# Editing a minibinder against a Cryobacterium DUF1508 protein

The target is a DUF1508 domain-containing protein from Cryobacterium: MSTSASVVFSAFISATDPRLQGWLSHRGNLQANEYASDRVVRSPSSRDSRGETANDRGHAPQAGIWRLLAPNGREIGRSSSVYGAFTVAQTHVLDLQTRVDRMVATTVTGPSAGTHGWVMSVDDISVMTSGRWYGTTSTTKDACAGAREAFRNALVMADARRLMPSGARRPRLPSSTPHLAGSW

The starting binder, which is the first parent sequence: MPFTEEQLQEVKDEFPDVDENEIEELMSDAIQYDTEKEAEEEAKFLKEVMGYTDEEIKAYKKLWKLYIKSQ

A model of the two together, with the target as the first chain:
């Protein structure tokens, strides 16, 4: 098994997936700000060569995220942002890896008594957060420091996992869309 | 990989209504905690905060039990 952490990507095929809503709710409890979402979820520009622009009628834009995993597969961090396309997310992670020394950590109090989380920012824009609540601020700070160091040299995956809502899924067709800059 | 291919397939077969890719996502969640008390609190967090279905929580708990057995 690899001795390096990894960054793995996942996309929610449905914009109404409850797990995406849970992701956004958790982020809201960490008080991650809207600026991170605007910066990294910015749709492919009107200069997108697809010709259809991001105004796909009848298609909700796919939303994707990343997790930072320890070598044993345990999650130790996750994206603050939700991304509209895999290449946007991957490029952002690679860029963030060149800026790790500029990451500023903030611990936050969770919604329940005695719970703590962390948010890591670059230039006041939230970029990575804890995915779990910790019992003390000391444990939270240790986890945050470990996540920063693991992120520095993490292996960044070249593909993404597509997630369908459980129980409602019917096999219709596999994803046949080429892996383009404007999609997951 | 924290689980063998056989263990992963066992979970996929037991929970056919849970998306196979979600089962693979749940592997990371299942190895977060080493005690039953912590695992139950994680299951509650996943259901109440993160929007997981009852079937997904059952799959999570199966994965956690397999993880603990291998310790």
């Amino acid at each position: 098994m690899s001795t390096s952490a990894s960054v793995v990507f996942s996309a929610f095929i449905s914009a109404t997936d409850p797990r995406l809503q849970g992701w956004l709710s958790h982020r809201g409890n960490l008080q991650a700000n809207e600026y991170a979402s605007d910066r990294v979820v910015r749709s492919p520009s009107s200069r997108d060569s697809r010709g259809e622009t991001a105004n796909d009628r009848g298609h909700a834009p796919q939303a994707g995220i990343w997790r930072l995993l320890a070598p044993n597969g345990r999650e130790i961090g996750r994206s603050s942002s939700v991304y509209g396309a895999f290449t946007v997310a991957q490029t952002h992670v690679l860029d963030l890896q060149t800026r790790v020394d500029r990451m500023v950590a903030t611990t936050v109090t969770g919604p329940s008594a005695g719970t703590h989380g962390w948010v890591m920012s670059v230039d006041d824009i939230s970029v990575m957060t804890s995915g779990r609540w910790y019992g003390t601020t000391s444990t939270t700070k240790d986890a945050c420091a470990g996540a920063r160091e693991a992120f520095r040299n993490a292996l960044v995956m070249a593909d993404a996992r597509r997630l369908m809502p459980s129980g409602a899924r019917r096999p219709r067709l596999p994803s046949s869309t080429p892996h383009l800059a404007g999609s997951w | 990989m924290p689980f063998t291919e056989e263990q992963l397939q066992e979970v996929k077969d037991e929970f056919p209504d849970v998306d196979e890719n979600e089962i693979e996502e749940l592997m990371s969640d299942a190895i977060q905690y080493d005690t039953e008390k912590e695992a139950e609190e994680e299951a509650k967090f996943l259901k109440e905060v993160m929007g997981y279905t009852d079937e997904e929580i059952k799959a999570y708990k199966k994965l956690w039990k397999l993880y603990i057995k291998s310790q």

All structures and outcomes described here are computed predictions, and none has been measured in an experiment.

Step 1. Binder Ile57, in helix 4, makes no lasting contact with the target. Would the I57V variant be preferred over the parent sequence? Yes, it is predicted to bind better, and it becomes the parent sequence. Val57 makes no lasting contact either. Binder Ser28 gains a backbone hydrogen bond with target Glu75 amid other shifts, but the contacts offer no clear explanation.

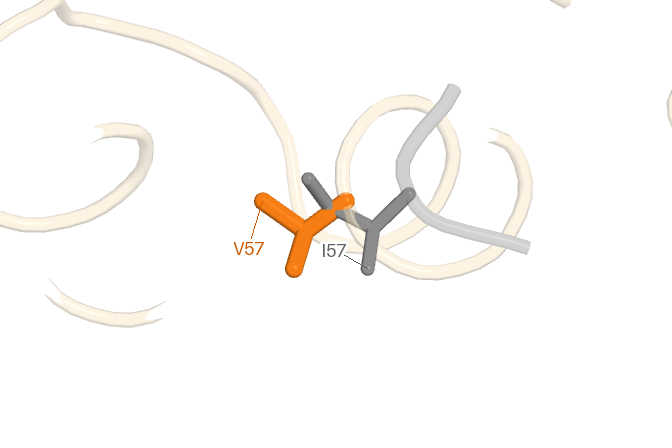
I57V, with the old side chain gray and the new one orange; target residues, otherwise blue, are too distant to appear. Throughout, dashed lines are the polar contacts of just the one model drawn; the discussion ignores those that don't recur across predictions.

Step 2. Binder Glu22, in helix 2, rests against target Arg19 and forms a salt bridge with it. Is the E22D version a better binder? No, it is predicted to be far poorer and is dropped. Asp22 keeps the salt bridge but loses the packing, and the preceding binder loop loses hydrogen bonds to target Met164 and Gly167. Charge alone seems insufficient here.

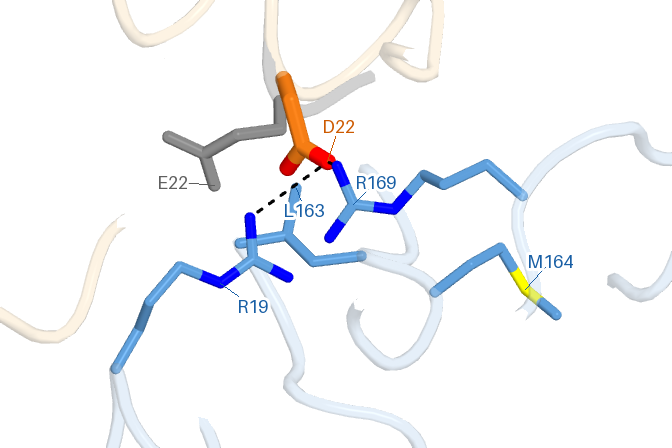
E22D beside target Arg19, Leu163, Met164 and Arg169.

Step 3. Binder Glu24, in helix 2, forms a salt bridge with target Arg161. Should we expect E24K to boost binding? No, expect a steep decline, so Glu24 stays. The variant cannot be placed reliably on the target, plausibly because lysine turns an attraction into a repulsion.

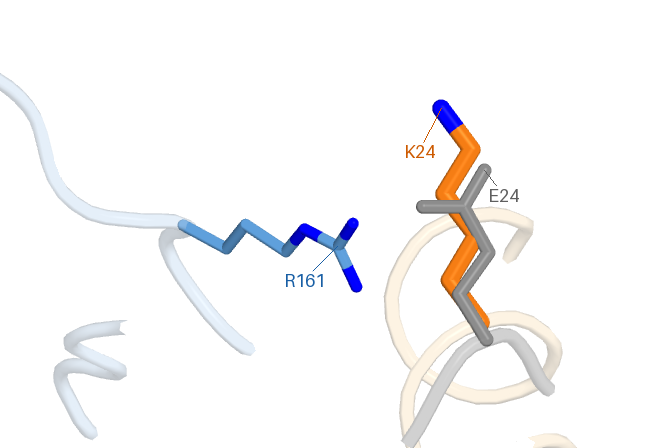
E24K beside target Arg161.

Step 4. Binder Glu22 still lies against target Arg19, pairing with its charge. Is binding lost with E22F? No, predicted binding improves, and the edit joins the parent sequence. Phe22 gives up the salt bridge but packs against both Arg19 and Leu163 of the target. The ring probably covers nonpolar surface that glutamate cannot.

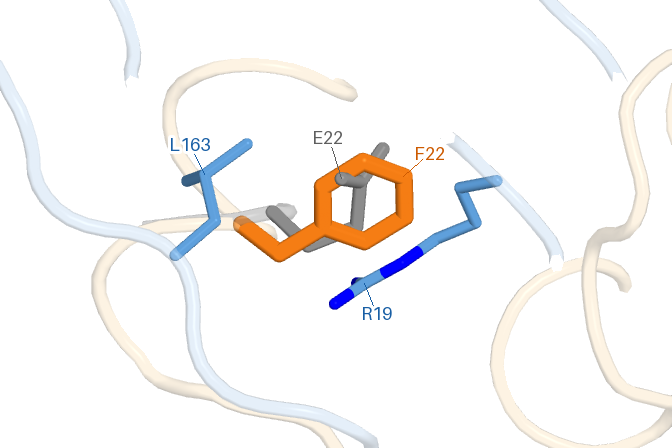
E22F with target Arg19 and Leu163.

Step 5. In helix 2, binder Glu25 contacts target Ser10, Arg67, Arg161 and Leu163, while binder Ile31 lies on the target loop from Asn72 to Arg74. Binder Thr53, in a loop, grazes target Ser166. Does binding survive E25N/I31T/T53V intact? No, it is predicted to weaken greatly, and the edits are discarded. No dependable bound arrangement emerges. Losing the salt bridges of Glu25 may contribute, but no single edit can be blamed.

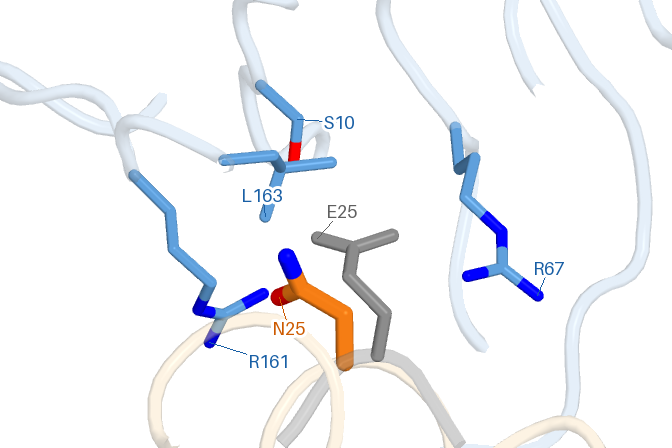
E25N, overlaid on the earlier design's pose, with target Ser10, Arg67, Arg161 and Leu163.

Step 6. Binder Val49, in helix 3, lightly brushes target Gly22 and His26. Gain, loss or no change from V49L? A predicted loss, so Val49 stays. Leu49 brushes only Gly22, and binder Phe45 loses its packing against target His26. The longer side chain may disturb the fit along this target helix.

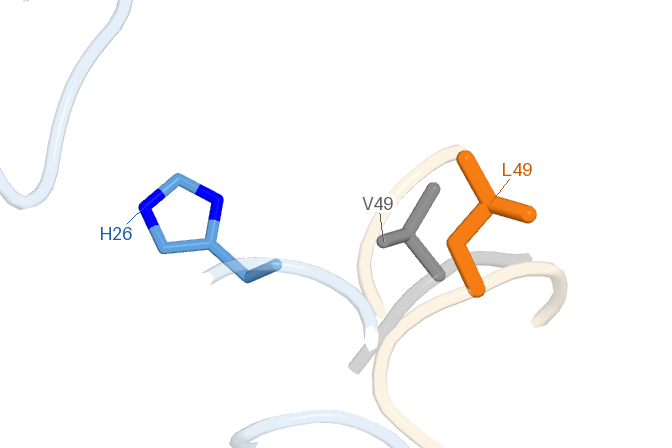
V49L near target His26.

Step 7. Binder Ile31 sits against target Asn72, Gly73 and Arg74. Would I31V be preferred for engaging the target? No, neither version is predicted to bind better, and the parent sequence stands. Val31 loses Asn72 but keeps the other two and adds a backbone hydrogen bond to Arg74, which also pairs with binder Asp34. New polar contacts may offset the reduced packing.

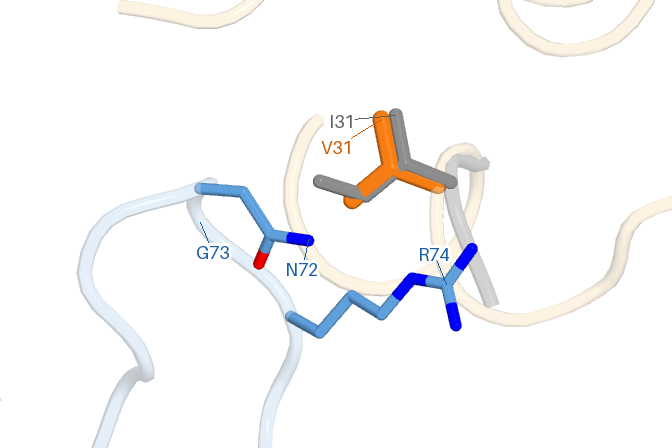
I31V with target Asn72, Gly73 and Arg74.

Step 8. Binder Asn21, in helix 2, leans on target Arg161 and hydrogen-bonds to the backbone of target Arg162. Does N21F make a better binder? No, the two are predicted to be on par, and Asn21 stays. Phe21 lies against target Arg170 instead, which also gains a salt bridge with binder Asp19. This looks like an even exchange.

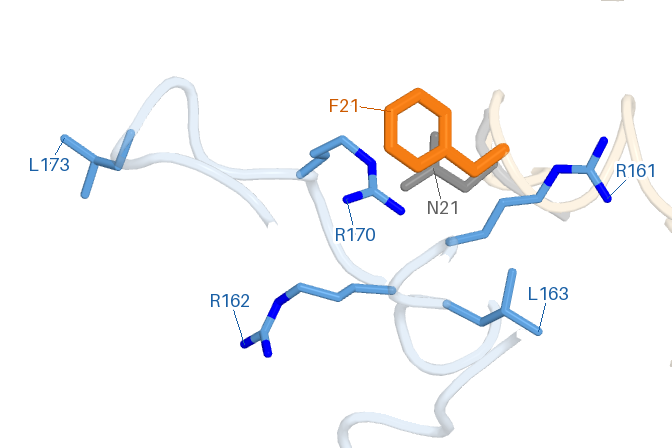
N21F among target Arg161, Arg162, Leu163, Arg170 and Leu173.

Step 9. Binder Glu56, in helix 4, forms a salt bridge with target Arg19, and both touches and hydrogen-bonds to target Ser166. Should we expect a boost from E56L? No, a large decline is predicted, and the edit is dropped. The variant finds no convincing position on the target. Leucine can make neither polar bond and probably suits these surroundings poorly.

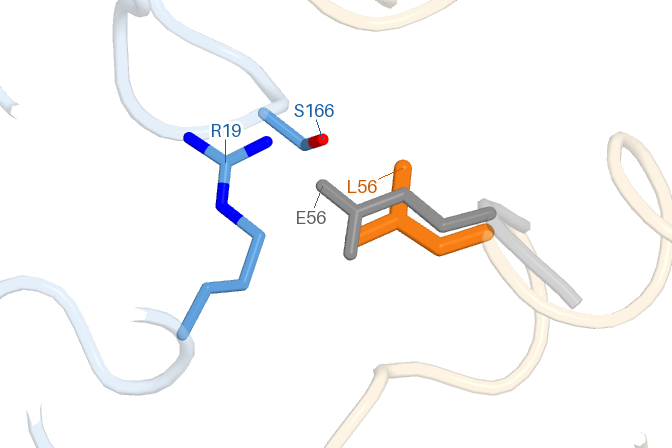
E56L, overlaid on the earlier design's pose, with target Arg19 and Ser166.

Step 10. Binder Glu25 pairs with target Arg67 and Arg161, hydrogen-bonds to target Ser10 and touches target Leu163, while its backbone also bonds to Arg67. Is binding lost with E25P? Yes, predicted binding declines, and the parent sequence stands. Pro25 only skims Arg67. Proline probably leaves this site underfilled and may strain helix 2.

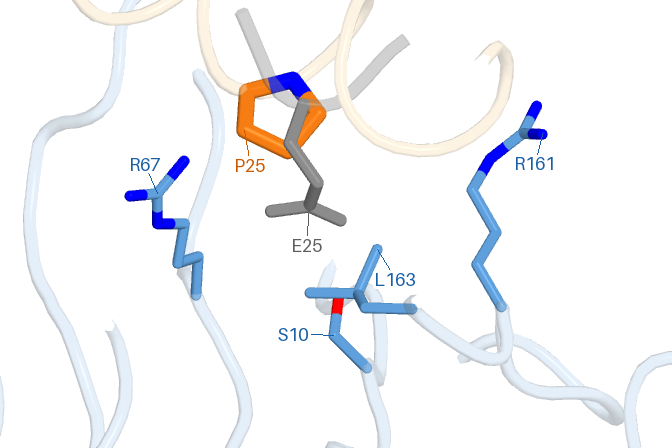
E25P with target Ser10, Arg67, Arg161 and Leu163.

Step 11. Binder loop residue Asp17 shares a backbone hydrogen bond with target Gly167, and binder Asn21 contacts target Arg161 and Arg162. Binder Gly51, in another loop, grazes target Pro18, Arg19 and Gly22. Does binding survive D17L/N21W/G51Y intact? No, modelled binding weakens sharply, and none of the edits is kept. The complex is too uncertain to interpret. Added bulk may crowd the interface, but the three effects cannot be separated.

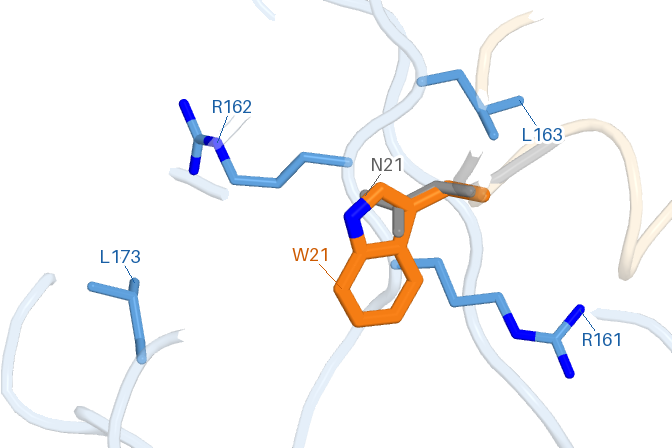
N21W with target Arg161, Arg162, Leu163 and Leu173.

Step 12. Binder Asp29, in helix 2, forms a salt bridge with target Arg67 near the like charge of target Glu75. Gain, loss or no change from D29Y? A computed loss, so Asp29 stays. Tyr29 hydrogen-bonds to target Arg78, while binder Gln32 loses its bond to the Glu75 backbone. The ring may fit awkwardly, but the cause is unclear, since that bond and the salt bridge also disappear in step 1.

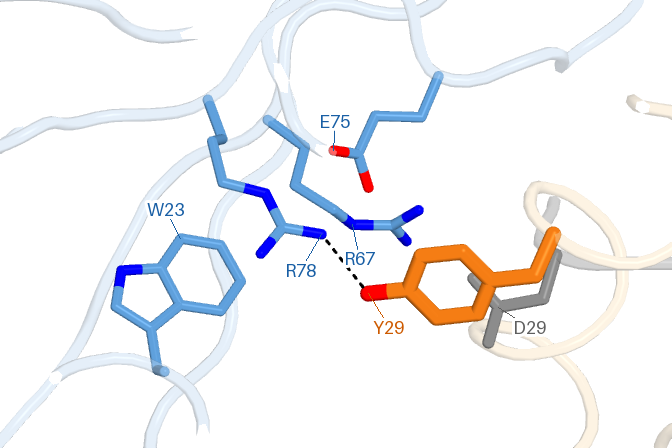
D29Y among target Trp23, Arg67, Glu75 and Arg78.

Step 13. Binder Asp17 meets target Gly167 backbone to backbone. Would the D17F variant be preferred? No, the parent sequence is predicted to bind far better and is retained. The variant has no trustworthy placement. A backbone contact does not explain this, though aspartate may support the loop's shape or complement the arginine-rich target.

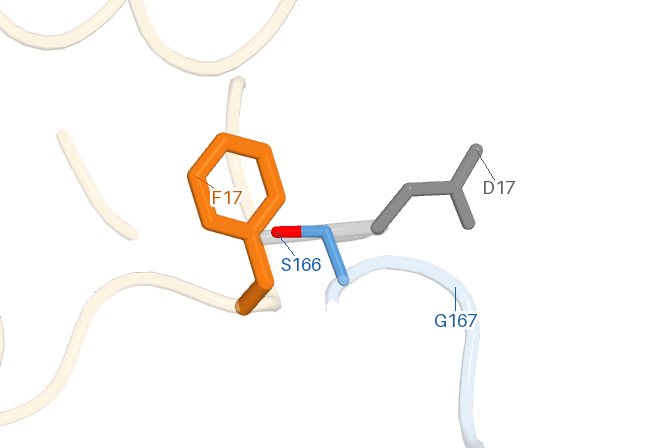
D17F, overlaid on the earlier design's pose, with target Ser166 and Gly167.

Step 14. Binder Glu24 now packs against target Arg161 as well as pairing with its charge. With binder Phe22 present, is the E24K version a better binder? No, it is predicted to be much poorer and is dropped again. As in step 3, no reliable complex forms in the prediction, consistent with repulsion between lysine and Arg161.

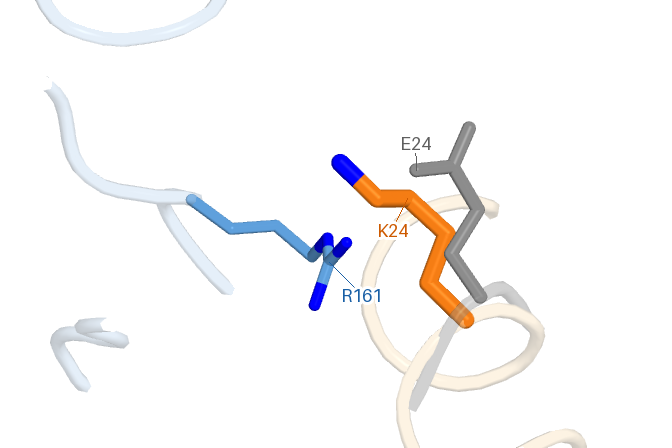
E24K, overlaid on the earlier design's pose, with target Arg161.

Step 15. Binder Glu25 forms salt bridges with target Arg67 and Arg161, and binder Glu56 bonds to target Arg19 and Ser166. Binder Glu42, in helix 3, has no consistent contact. Should we expect E25F/E42Q/E56D to boost binding? Yes, a boost is predicted, and all three edits enter the parent sequence. Phe25 packs against target Ser10, Arg67 and Leu163 and keeps the backbone bond to Arg67. Gln42 has no consistent partner, Asp56 only brushes Arg19 and Ser166, and binder Phe45 gains packing against target Trp133. The new ring is a plausible source of the gain, but no variant isolates it.

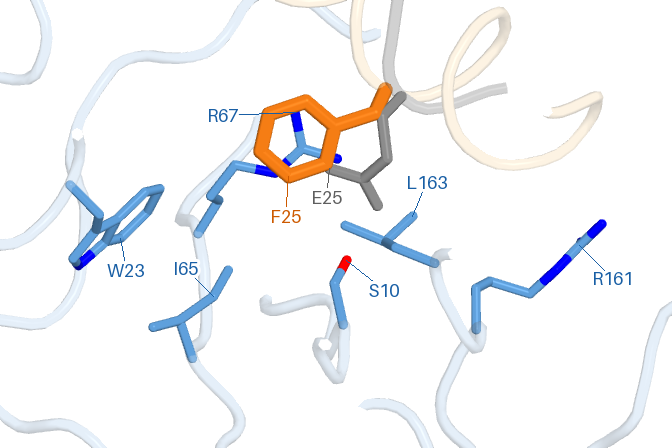
E25F among target Ser10, Trp23, Ile65, Arg67, Arg161 and Leu163.

Step 16. Binder Glu20, in helix 2, has no lasting contact. Binder Phe22 covers target Arg19 and Leu163, and binder Asp56 grazes target Arg19 and Ser166. Is binding lost with E20Q/F22L/D56L? Yes, predicted binding falls steeply, and the edits are discarded. Gln20 gains no contact, Leu22 keeps only Arg19, and Leu56 rests on Ser166. Binder Phe45 and Met50 lose their packing against target His26. Steps 4 and 9 cast suspicion on both leucines, though their shares are unknown.

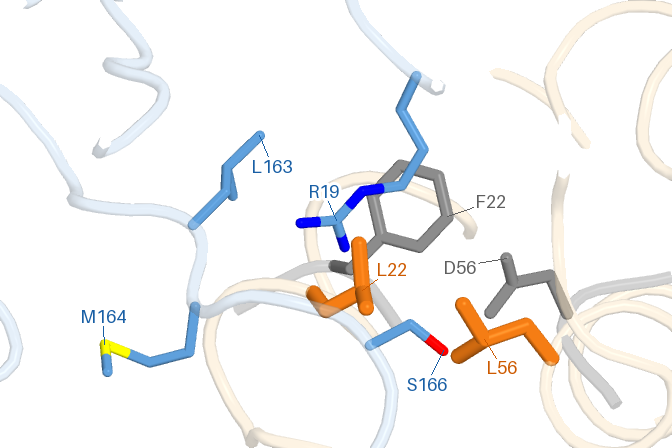
F22L/D56L with target Arg19, Leu163, Met164 and Ser166.

Step 17. Binder Phe22 lies across target Arg19 and Leu163. Does binding survive F22E, a return to the starting residue, intact? No, it is predicted to weaken greatly, so Phe22 stays. Glu22 restores the Arg19 salt bridge but misses Leu163, and binder helix 3 loses packing against target His26 and Trp133. The ring appears to help seat the wider interface.

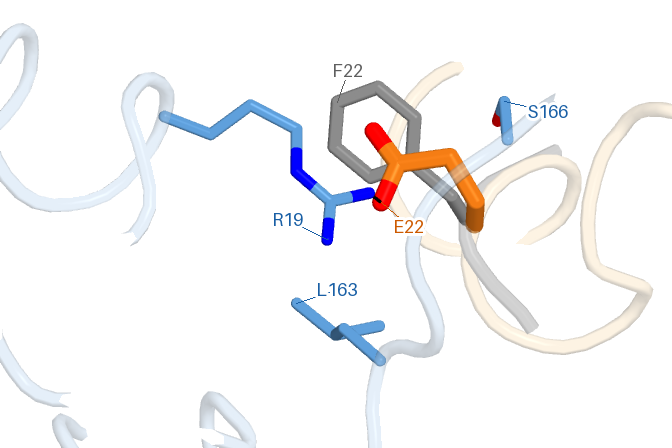
F22E with target Arg19, Leu163 and Ser166.

The best design comes from step 15, carries E22F/E25F/E42Q/E56D/I57V, and is predicted to bind far better than the start, with a confidently modelled interface: MPFTEEQLQEVKDEFPDVDENFIEFLMSDAIQYDTEKEAEEQAKFLKEVMGYTDEDVKAYKKLWKLYIKSQ

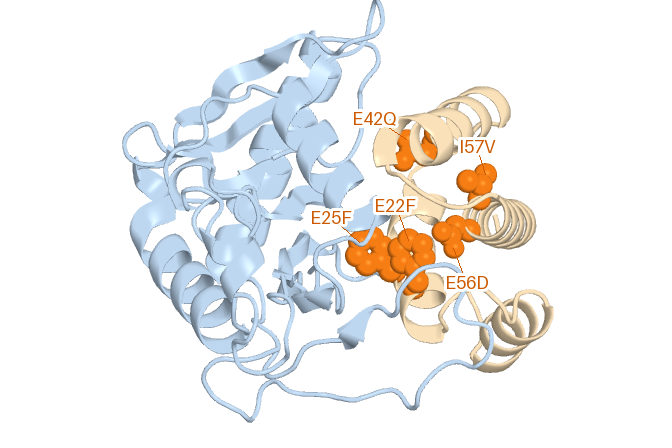
The final complex, with the target pale blue, the binder pale orange and the side chains that differ from the start as orange spheres.

The predictions favor a binder whose helix 2 combines aromatic packing with well-placed negative charge. Phenylalanine at binder position 22, against target Arg19 and Leu163, has the clearest support. Phenylalanine at 25, against target Arg67 and Leu163, is supported only alongside two other edits. Position 24 favors glutamate facing target Arg161, while 31 accepts isoleucine or valine and 21 accepts asparagine or phenylalanine.

The rest of the modelled interface depends largely on unedited residues. Binder Ser28 and Gln32 meet the target loop around Arg74, binder Tyr33 and Glu38 engage target Arg132, and the nonpolar binder residues Phe45 and Met50 together cover target Trp23, His26 and Trp133.

The predictions disfavor an acidic side chain at binder position 22, lysine at 24, proline at 25, phenylalanine at 17, tyrosine at 29, and leucine at 49 or 56. Although this target is rich in arginine, they favor an opposing charge at some positions and a broad packing surface at others.